Researcher: What is the target?

Modeller: It is a cold-shock protein from Alphaproteobacteria, possibly a single domain of it. The binder is an antibody Fv.

Researcher: The target sequence is: MASHHPTYRRLTGLLRLNGRSAVLETGDGELIFLVSEDDLAPFQDQQVVAEGQMAGPDRLTLTWIAPASA

The starting design, numbered sequentially along each chain, is: VH: DVKLQESGGGSVKLGGSLKLSCVVSGFTFSDYAMSWVRQTPEKRLELVAVIRPGGDSTYYPDNVKGRFTISRDNAENTLYLQMSSLKSEDTALYYCARHTRSGNLIDYWGQGTSVTVSS VL: DIQLTQSPASLAVSLGQRATISCRASQSLPPTSAKFMHWYQHKPGQPPKLLIKYLSTLESGVPARFSGSGSGTDFTLNIHPVEEEDTATYYCQHQDGDRSTFGGGTKLEIK

Computed backbone of the complex, before any changes:
């Protein structure tokens, strides 16, 4: 169970970009908003691994993103 | 100017230990993932270790896992690689490398520090 | 894990001509993976430098005479026209999750 305090997480899911919003759709149906200063366009609409500090129940401050292994 | 300066290389015997350092400047070190990449005498490049910005997570390929430890001191703008149980195949030029803010791509490299493992 | 094989191991190209450097993946990469092919330039006496990212995007400050392309198993770095400062070893790199794989390098000399 995620807490209200920042925790470090590694999540896998489908990345959706809509304007400035980046949302990770996890395999269990959660929607996690990714906070990033980088352009995430290379990762749009594919499975990714995202890491970072949780900044609330549905937000992750991104420190690492990579394509997920097939 | 982004600057990465490695040090601590040298000659060491099989089974020995060595600690590499990389002092950085020109960017906010604590915001960036860092890695060590080595160039073998055959000129091949190999990722050795990655550390996330806060030190929260690390990655090692199997051939160094358990022998090498990447660490960082964000207050001192310094990246480290502790190497132990050194083998002849660890002989290489070791580069300090910075990743982009999202972490997946290396965008800056240092000049490297040389490690020679001898019997 | 994939392996990256670069060819040729070395080449010499006349000033102003085209240099073509090949990087072959050991298995076919779908487009979502192929885009994570990157290229580095390593000049003698200098640190390696990011040249091309995400298959075909030039890193800031890299001249337009460099280009990257490819799909499936076959990836290419092109330099046209070749200039004297292009003497270097060129490496392809593929990123897959936590794994990072480099090609064996191609040494380019200007004759």
């Amino acid at each position: 169970m995620a807490s209200h305090h920042p925790t470090y997480r590694r999540l896998t899911g489908l990345l959706r970009l809509n304007g400035r919003s980046a949302v990770l759709e996890t395999g269990d149906g959660e929607l996690i908003f990714l906070v990033s200063e980088d352009d995430l366009a290379p990762f749009q609409d594919q499975q990714v691994v995202a890491e970072g500090q949780m900044a609330g129940p549905d937000r992750l401050t991104l420190t690492w993103i990579a394509p997920a292994s097939a | 100017d982004v600057k990465l300066q490695e040090s601590g290389g040298g000659s060491v015997k099989l089974g020995g230990s060595l600690k590499l350092s990389c002092v950085v400047s020109g960017f906010t070190f604590s915001d960036y993932a860092m890695s060590w990449v080595r160039q073998t005498p055959e000129k091949r490049l190999e990722l050795v270790a990655v550390i996330r910005p806060g030190g929260d997570s690390t990655y090692y390929p199997d051939n160094v896992k358990g022998r090498f430890t990447i660490s960082r001191d964000n207050a001192e703008n310094t990246l480290y690689l502790q190497m132990s149980s050194l083998k002849s195949e660890d002989t290489a030029l070791y580069y300090c490398a910075r990743h982009t803010r999202s972490g997946n791509l290396i965008d800056y490299w240092g000049q490297g520090t040389s490690v020679t493992v001898s019997s | 894990d994939i392996q990256l094989t670069q060819s040729p191991a070395s080449l010499a190209v006349s000033l102003g001509q085209r240099a073509t450097i090949s990087c072959r993946a050991s298995q076919s990469l779908p487009p979502t993976s192929a885009k994570f092919m990157h290229w580095y330039q390593h000049k003698p006496g200098q640190p390696p430098k990011l040249l091309i990212k995400y298959l075909s995007t030039l890193e800031s400050g890299v001249p337009a005479r460099f280009s990257g392309s490819g799909s499936g198993t076959d990836f290419t770095l092109n330099i046209h026209p070749v200039e004297e400062e292009d003497t270097a070893t060129y490496y392809c790199q593929h990123q897959d999750g936590d794994r990072s794989t480099f090609g064996g390098g191609t040494k380019l000399e200007i004759k």

Where is the site?

Modeller: It spans the target's strand from Leu62 to Pro67, the loop around Asp38, helical Pro42 and Phe43, and a patch formed by Tyr8, Arg10 and Glu51. All structures and binding effects here are computed, not measured, and may be mistaken.

Researcher: Taking the start as the parent, does heavy T100A with light Y54L impair binding?

Modeller: Yes, predicted binding is severely impaired. In the parent, heavy Thr100 grazes target Asp38 and light Tyr54 rests against target Pro42. Aromatic rings suit proline, so losing the ring may matter, but the candidate has no reliable pose to show which substitution is responsible.

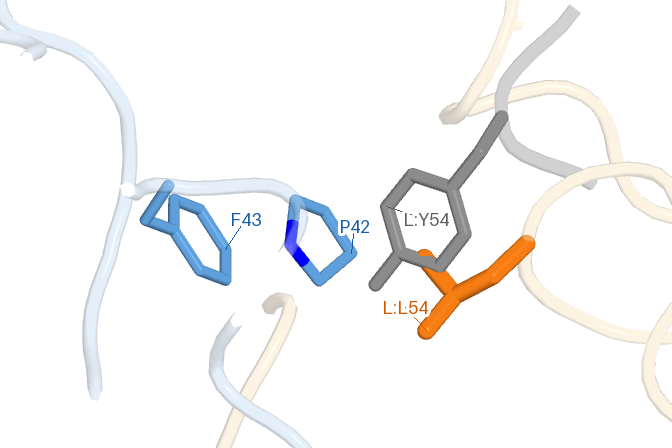
Light Y54L is shown near target Pro42 and Phe43, with the old side chain gray, the new one orange and target residues blue. Only one of the repeated predictions is pictured each time, with dashes for its possible hydrogen bonds; the discussion ignores those that don't recur across predictions.

Researcher: Is heavy V50A/R101D beneficial, detrimental or neutral?

Modeller: Strongly detrimental in the prediction, which finds no dependable pose. Heavy Val50 touches target Trp64, while heavy Arg101 forms a salt bridge with target Glu37 and a backbone hydrogen bond to Asp38. Alanine offers less hydrophobic surface, and aspartate would probably be repelled by that acidic loop.

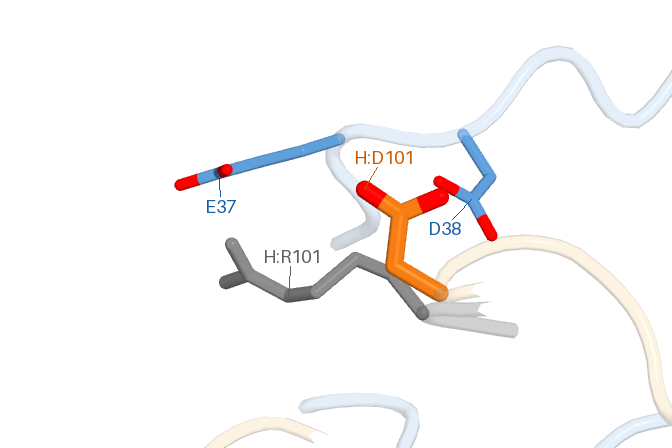
Heavy R101D is overlaid on the parent's pose near target Glu37 and Asp38.

Researcher: Would one expect heavy R52H/R101K with light T32Q/G97I to bind less well than the parent?

Modeller: Yes, much weaker binding is expected, and the pose is uncertain. Heavy Arg52 pairs with target Glu51 and lies against Trp64, and heavy Arg101 pairs with Glu37. Light Thr32 and Gly97 make backbone hydrogen bonds to target Gln46 and Pro67, respectively. Histidine probably cannot replace arginine's reach and charge, though any substitution here could contribute.

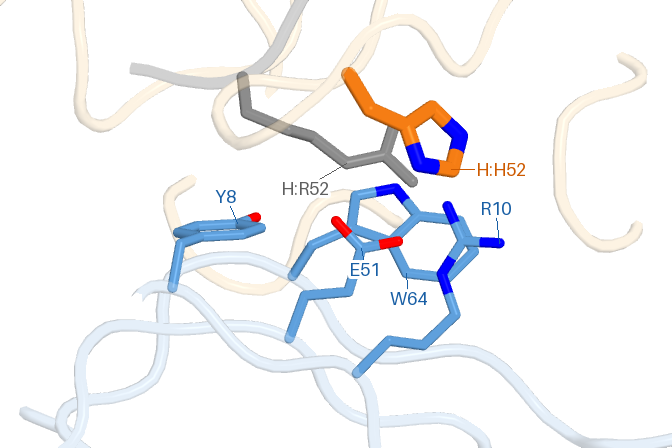
Heavy R52H is shown with target Tyr8, Arg10, Glu51 and Trp64.

Researcher: If heavy R101I/N104T is the only difference, does binding stay the same?

Modeller: No, it is predicted to increase, and this becomes the parent. In CDR-H3, Ile101 gives up the Glu37 salt bridge and leans against target Asp38. Asn104 touches target Phe43 and Ala66, whereas Thr104 touches Trp64 and Ala66. Threonine's methyl may suit that nonpolar surface, but the credit belongs to the pair. The salt bridge appears dispensable.

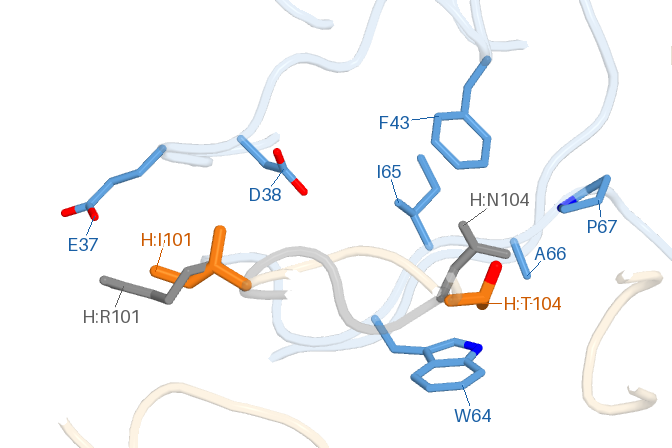
Heavy R101I/N104T is shown near target Glu37, Asp38, Phe43, Trp64 and Ala66.

Researcher: Does light Y54F/D96Y retain, exceed or fall short of the parent's binding?

Modeller: It falls short in the prediction. Light Phe54 keeps the contact with target Pro42, and light Tyr96 settles against Pro67, which aspartate only skims. However, the pose shifts, and heavy Asp56 loses target Tyr8 and Gln53. Those losses may outweigh the new ring contact.

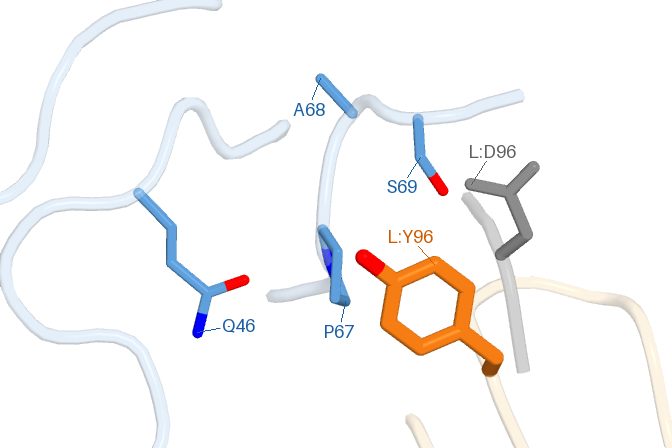
Light D96Y is shown with target Gln46, Pro67, Ala68 and Ser69.

Researcher: Does heavy S102D with light D96Y weaken binding?

Modeller: Yes, the predicted loss is large, with no trustworthy pose. Heavy Ser102 hydrogen-bonds to target Ser36, touches Leu62 and pairs backbones with Ile65. Light D96Y does less harm in the previous candidate, which suggests that aspartate fits poorly in this close-fitting spot near target Asp38.

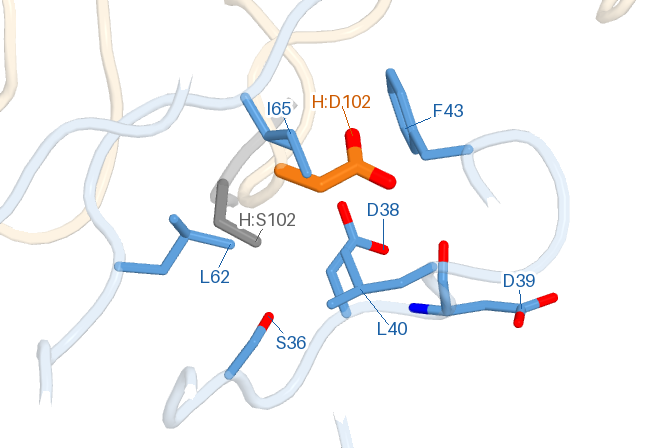
Heavy S102D is overlaid on the parent's pose near target Ser36, Asp38, Leu62 and Ile65.

Researcher: Which label fits heavy P53G/T104D: beneficial, detrimental or neutral?

Modeller: Detrimental, by a wide predicted margin, and no pose is convincing. Heavy Pro53 meets target Thr63, and heavy Thr104 meets Trp64 and Ala66. Glycine may loosen CDR-H2, while aspartate would bring a charge against a nonpolar surface.

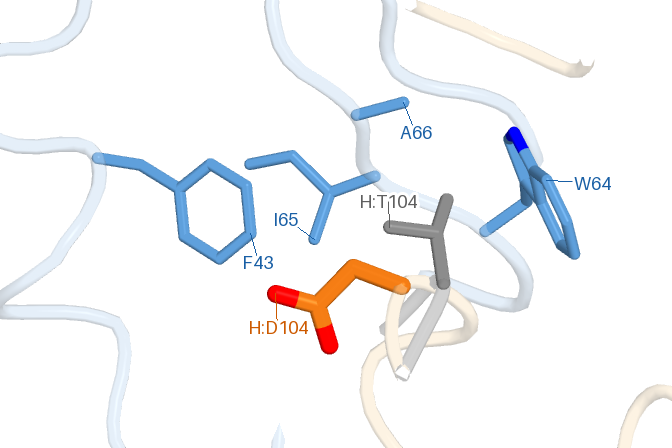
Heavy T104D is overlaid on the parent's pose near target Phe43, Trp64, Ile65 and Ala66.

Researcher: Should we anticipate weaker binding from heavy P53K with light F36L?

Modeller: Yes, far weaker binding is anticipated, without a settled pose. In the parent, light Phe36 spans target Pro42, Phe43, Gln46 and Pro67, a patch that leucine probably covers less well. Lysine also replaces the rigid proline beside target Thr63, so the cause is ambiguous.

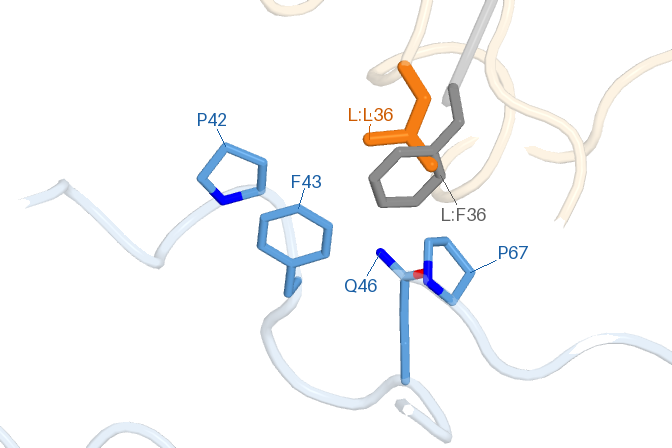
Light F36L is shown with target Pro42, Phe43, Gln46 and Pro67.

Researcher: With only heavy S57H and light R99Q changed, is binding unchanged?

Modeller: No, it is predicted to decrease. Heavy Ser57 sits against target Tyr8, whereas histidine just brushes Arg10 and Glu51. Neither residue at light 99 makes lasting target contact. Hydrogen bonds from heavy Asp56 to target Gln53 and light Gly97 to Pro67 also disappear, suggesting a wider disturbance.

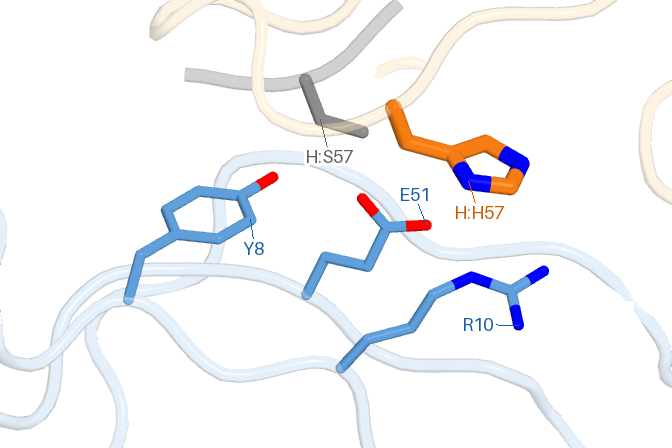
Heavy S57H is shown with target Tyr8, Arg10 and Glu51.

Researcher: Does heavy A33L with light F36L match, exceed or fall short of the parent?

Modeller: Its predicted binding falls far short, and the pose is unresolved. Heavy Ala33, in CDR-H1, lies against target Trp64, where leucine may be too bulky. The light ring against target Pro42 and Phe43 is gone again, though F36L is still not isolated.

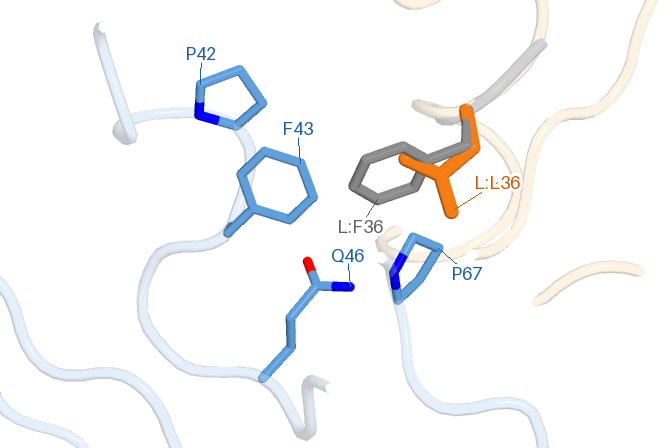
Light F36L is overlaid on the parent's pose near target Pro42, Phe43, Gln46 and Pro67.

Researcher: Is binding impaired by light Y54D/D96G?

Modeller: Yes, according to the prediction. Light Asp54 loses the tyrosine's contact with target Pro42, while position 96 remains at the fringe of Pro67. Heavy Thr104 also leaves target Trp64, and light Phe36 leaves Gln46. The reduced nonpolar contact is a plausible cause.

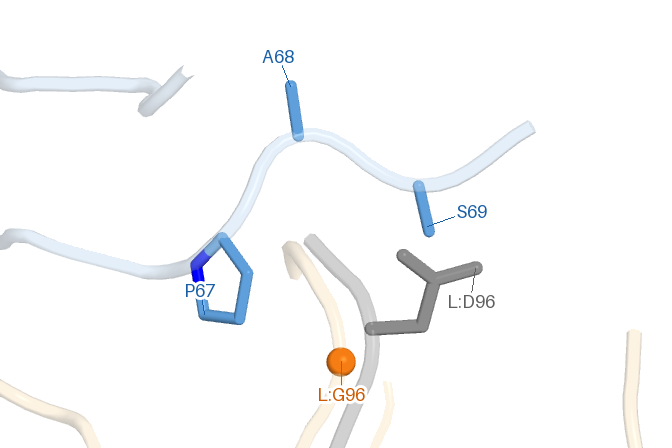
Light D96G is shown with target Pro67, Ala68 and Ser69.

Researcher: Is heavy S57Q with light D96E helpful, harmful or neutral?

Modeller: It is predicted to be very harmful. Heavy Gln57 keeps the contact with target Tyr8, and the longer light Glu96 gains hydrogen bonds to Ser69. Heavy Asp56 loses Tyr8 and Gln53, but the contacts do not explain so large a drop.

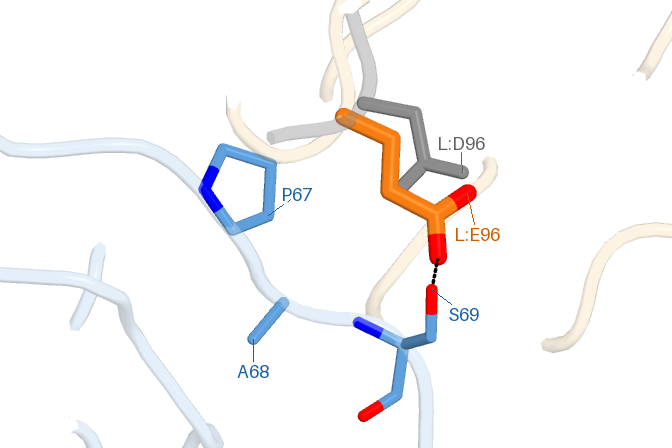
Light D96E is shown with target Pro67, Ala68 and Ser69.

Researcher: Would one expect heavy G54Q/I101N with light Y54F/D96Y to bind less well?

Modeller: No, better binding is expected, and this becomes the parent. Heavy Gln54 reaches target Tyr8, which glycine does not hold, and heavy 101 moves from Asp38 to Thr63. Light Phe54 stays on target Pro42, while Tyr96 meets Pro67 and hydrogen-bonds to Gln46. In the shifted pose, heavy Asp31 touches Thr63, and heavy Asp56 trades Tyr8 and Gln53 for a salt bridge with target Arg10. The light pair alone is predicted to weaken binding, so the heavy pair seems to make the difference.

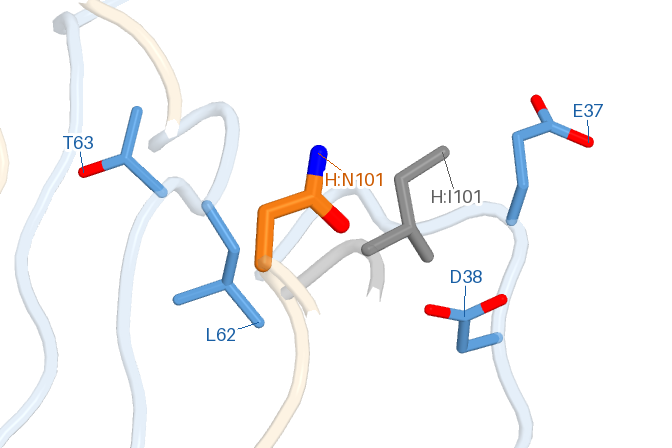
Heavy I101N is shown with target Glu37, Asp38, Leu62 and Thr63.

Researcher: If heavy Q54G/N101R is the sole change, does binding remain the same?

Modeller: No, predicted binding decreases. Restoring the starting residues leaves only glancing contacts with target Tyr8 and Thr63, and arginine does not recover its bridge to Glu37. The bridge from heavy Asp56 to target Arg10 also goes. This supports the heavy pair's value without separating its members.

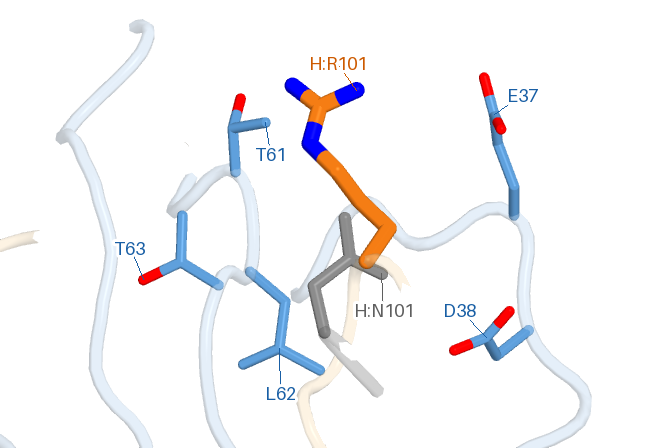
Heavy N101R is shown near target Glu37, Asp38, Leu62 and Thr63.

Researcher: Does heavy D56N with light F36Y/F54T/Y96L retain, exceed or fall short of the parent's binding?

Modeller: It falls far short in the prediction. Neutral heavy Asn56 loses the salt bridge to target Arg10, light Thr54 hardly reaches Pro42, and light Leu96 keeps Pro67 but loses the bond to Gln46. Light Tyr36 keeps its ring contacts and adds hydrogen bonds to Gln46 and the Pro42 backbone, which apparently cannot compensate.

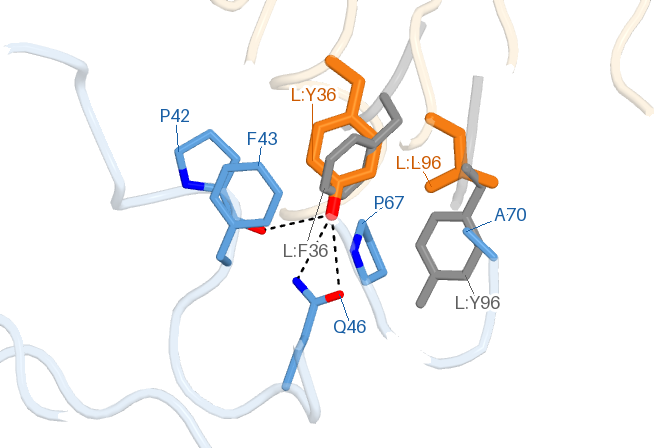
Light F36Y/Y96L is shown with target Pro42, Phe43, Gln46, Pro67 and Ala70.

Researcher: Does heavy V50F/S57Q/S102R with light F36Q impair binding?

Modeller: Yes, the modelled loss is large. Heavy Phe50 still touches target Trp64, and heavy 57 stays marginal. Heavy Arg102 exchanges serine's hydrogen bond to target Asp38 for contacts along Leu62 to Ile65. Light Gln36 largely loses the Pro42, Phe43 and Pro67 patch, and light Tyr96 leaves Pro67. Losing that aromatic cover is one likely contributor.

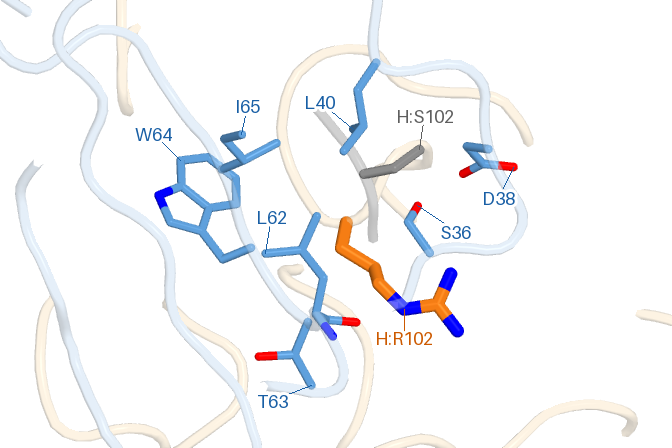
Heavy S102R is shown near target Ser36, Asp38 and Leu62 to Ile65.

Researcher: Is heavy D31N/H99Y beneficial, detrimental or neutral?

Modeller: Beneficial in the prediction, and it becomes the parent. Heavy Tyr99 rests against target Trp64, which histidine only grazes in the previous parent. Heavy Ser102 gains a hydrogen bond to target Ser36, contact with Leu62 and backbone pairing with Trp64, although heavy Asn31 and Asn101 loosen from Thr63. The larger ring may seat CDR-H3 better, but D31N could also contribute.

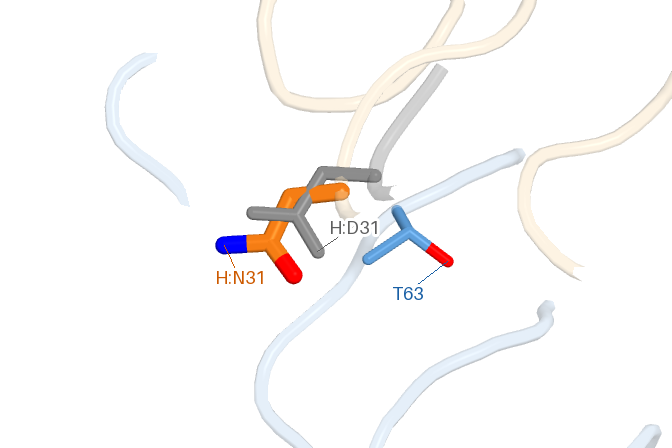
Heavy D31N is shown beside target Thr63.

Researcher: Would one anticipate weaker binding from heavy R52E/P53M/T100I/G103N?

Modeller: Yes, much weaker binding is anticipated, with no credible pose. Glutamate would turn the bridge from heavy Arg52 to target Glu51 into a likely repulsion, despite Arg10 nearby. Methionine replaces the proline against target Thr63, isoleucine cannot make threonine's hydrogen bond to Asp38, and asparagine may crowd the space around heavy Gly103. Their separate effects are unknown.

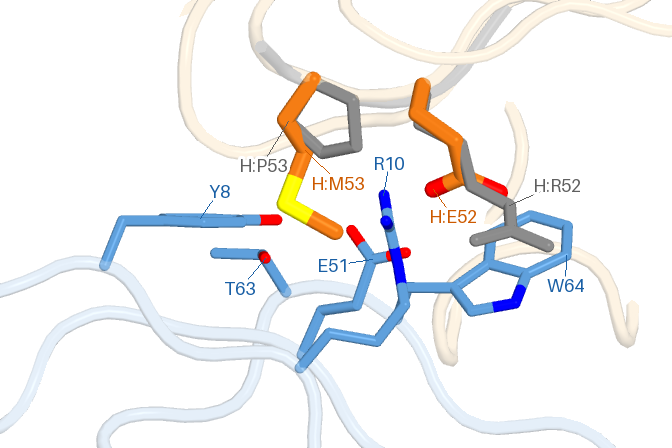
Heavy R52E/P53M is overlaid on the parent's pose near target Arg10, Glu51, Thr63 and Trp64.

Researcher: Which design is best overall?

Modeller: The one carrying heavy D31N/G54Q/H99Y/R101N/N104T and light Y54F/D96Y. It is predicted to bind far better than the start, with a confidently modelled interface.

Its sequence is: VH: DVKLQESGGGSVKLGGSLKLSCVVSGFTFSNYAMSWVRQTPEKRLELVAVIRPQGDSTYYPDNVKGRFTISRDNAENTLYLQMSSLKSEDTALYYCARYTNSGTLIDYWGQGTSVTVSS VL: DIQLTQSPASLAVSLGQRATISCRASQSLPPTSAKFMHWYQHKPGQPPKLLIKFLSTLESGVPARFSGSGSGTDFTLNIHPVEEEDTATYYCQHQYGDRSTFGGGTKLEIK

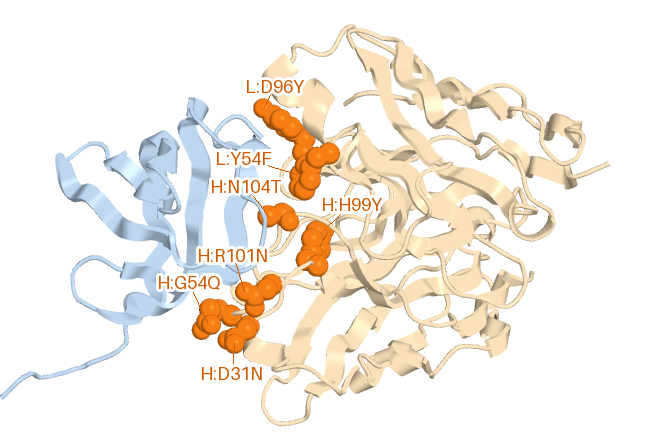
The final complex shows the target in pale blue, the binder in pale orange and side chains that differ from the start as orange spheres.

Researcher: What does this target want from a binder?

Modeller: The predictions favor surrounding target Trp64 with small heavy Ala33 and Val50, aromatic Tyr99 and the long side chain of Arg52. They favor complementary charges, heavy Arg52 for target Glu51 and heavy Asp56 for Arg10, with heavy Gln54 against Tyr8 and Pro53 against Thr63.

In CDR-H3, small hydroxyl-bearing Thr100, Ser102 and Thr104 suit the target's Asp38 loop, while the Ser102 backbone pairs with Trp64 and Ile65. On the light chain, rings at 36 and 54 cover target Pro42, with Phe36 also reaching Phe43 and Pro67. Light Tyr96 suits Pro67, but is favored only alongside the heavy substitutions.

The predictions argue against acids at heavy 101, 102 or 104, replacing heavy Arg52 or Pro53, and removing the rings at light 36 and 54. These warnings come from combined substitutions, so each is an inference. Added hydrogen bonds alone do not guarantee better predicted binding.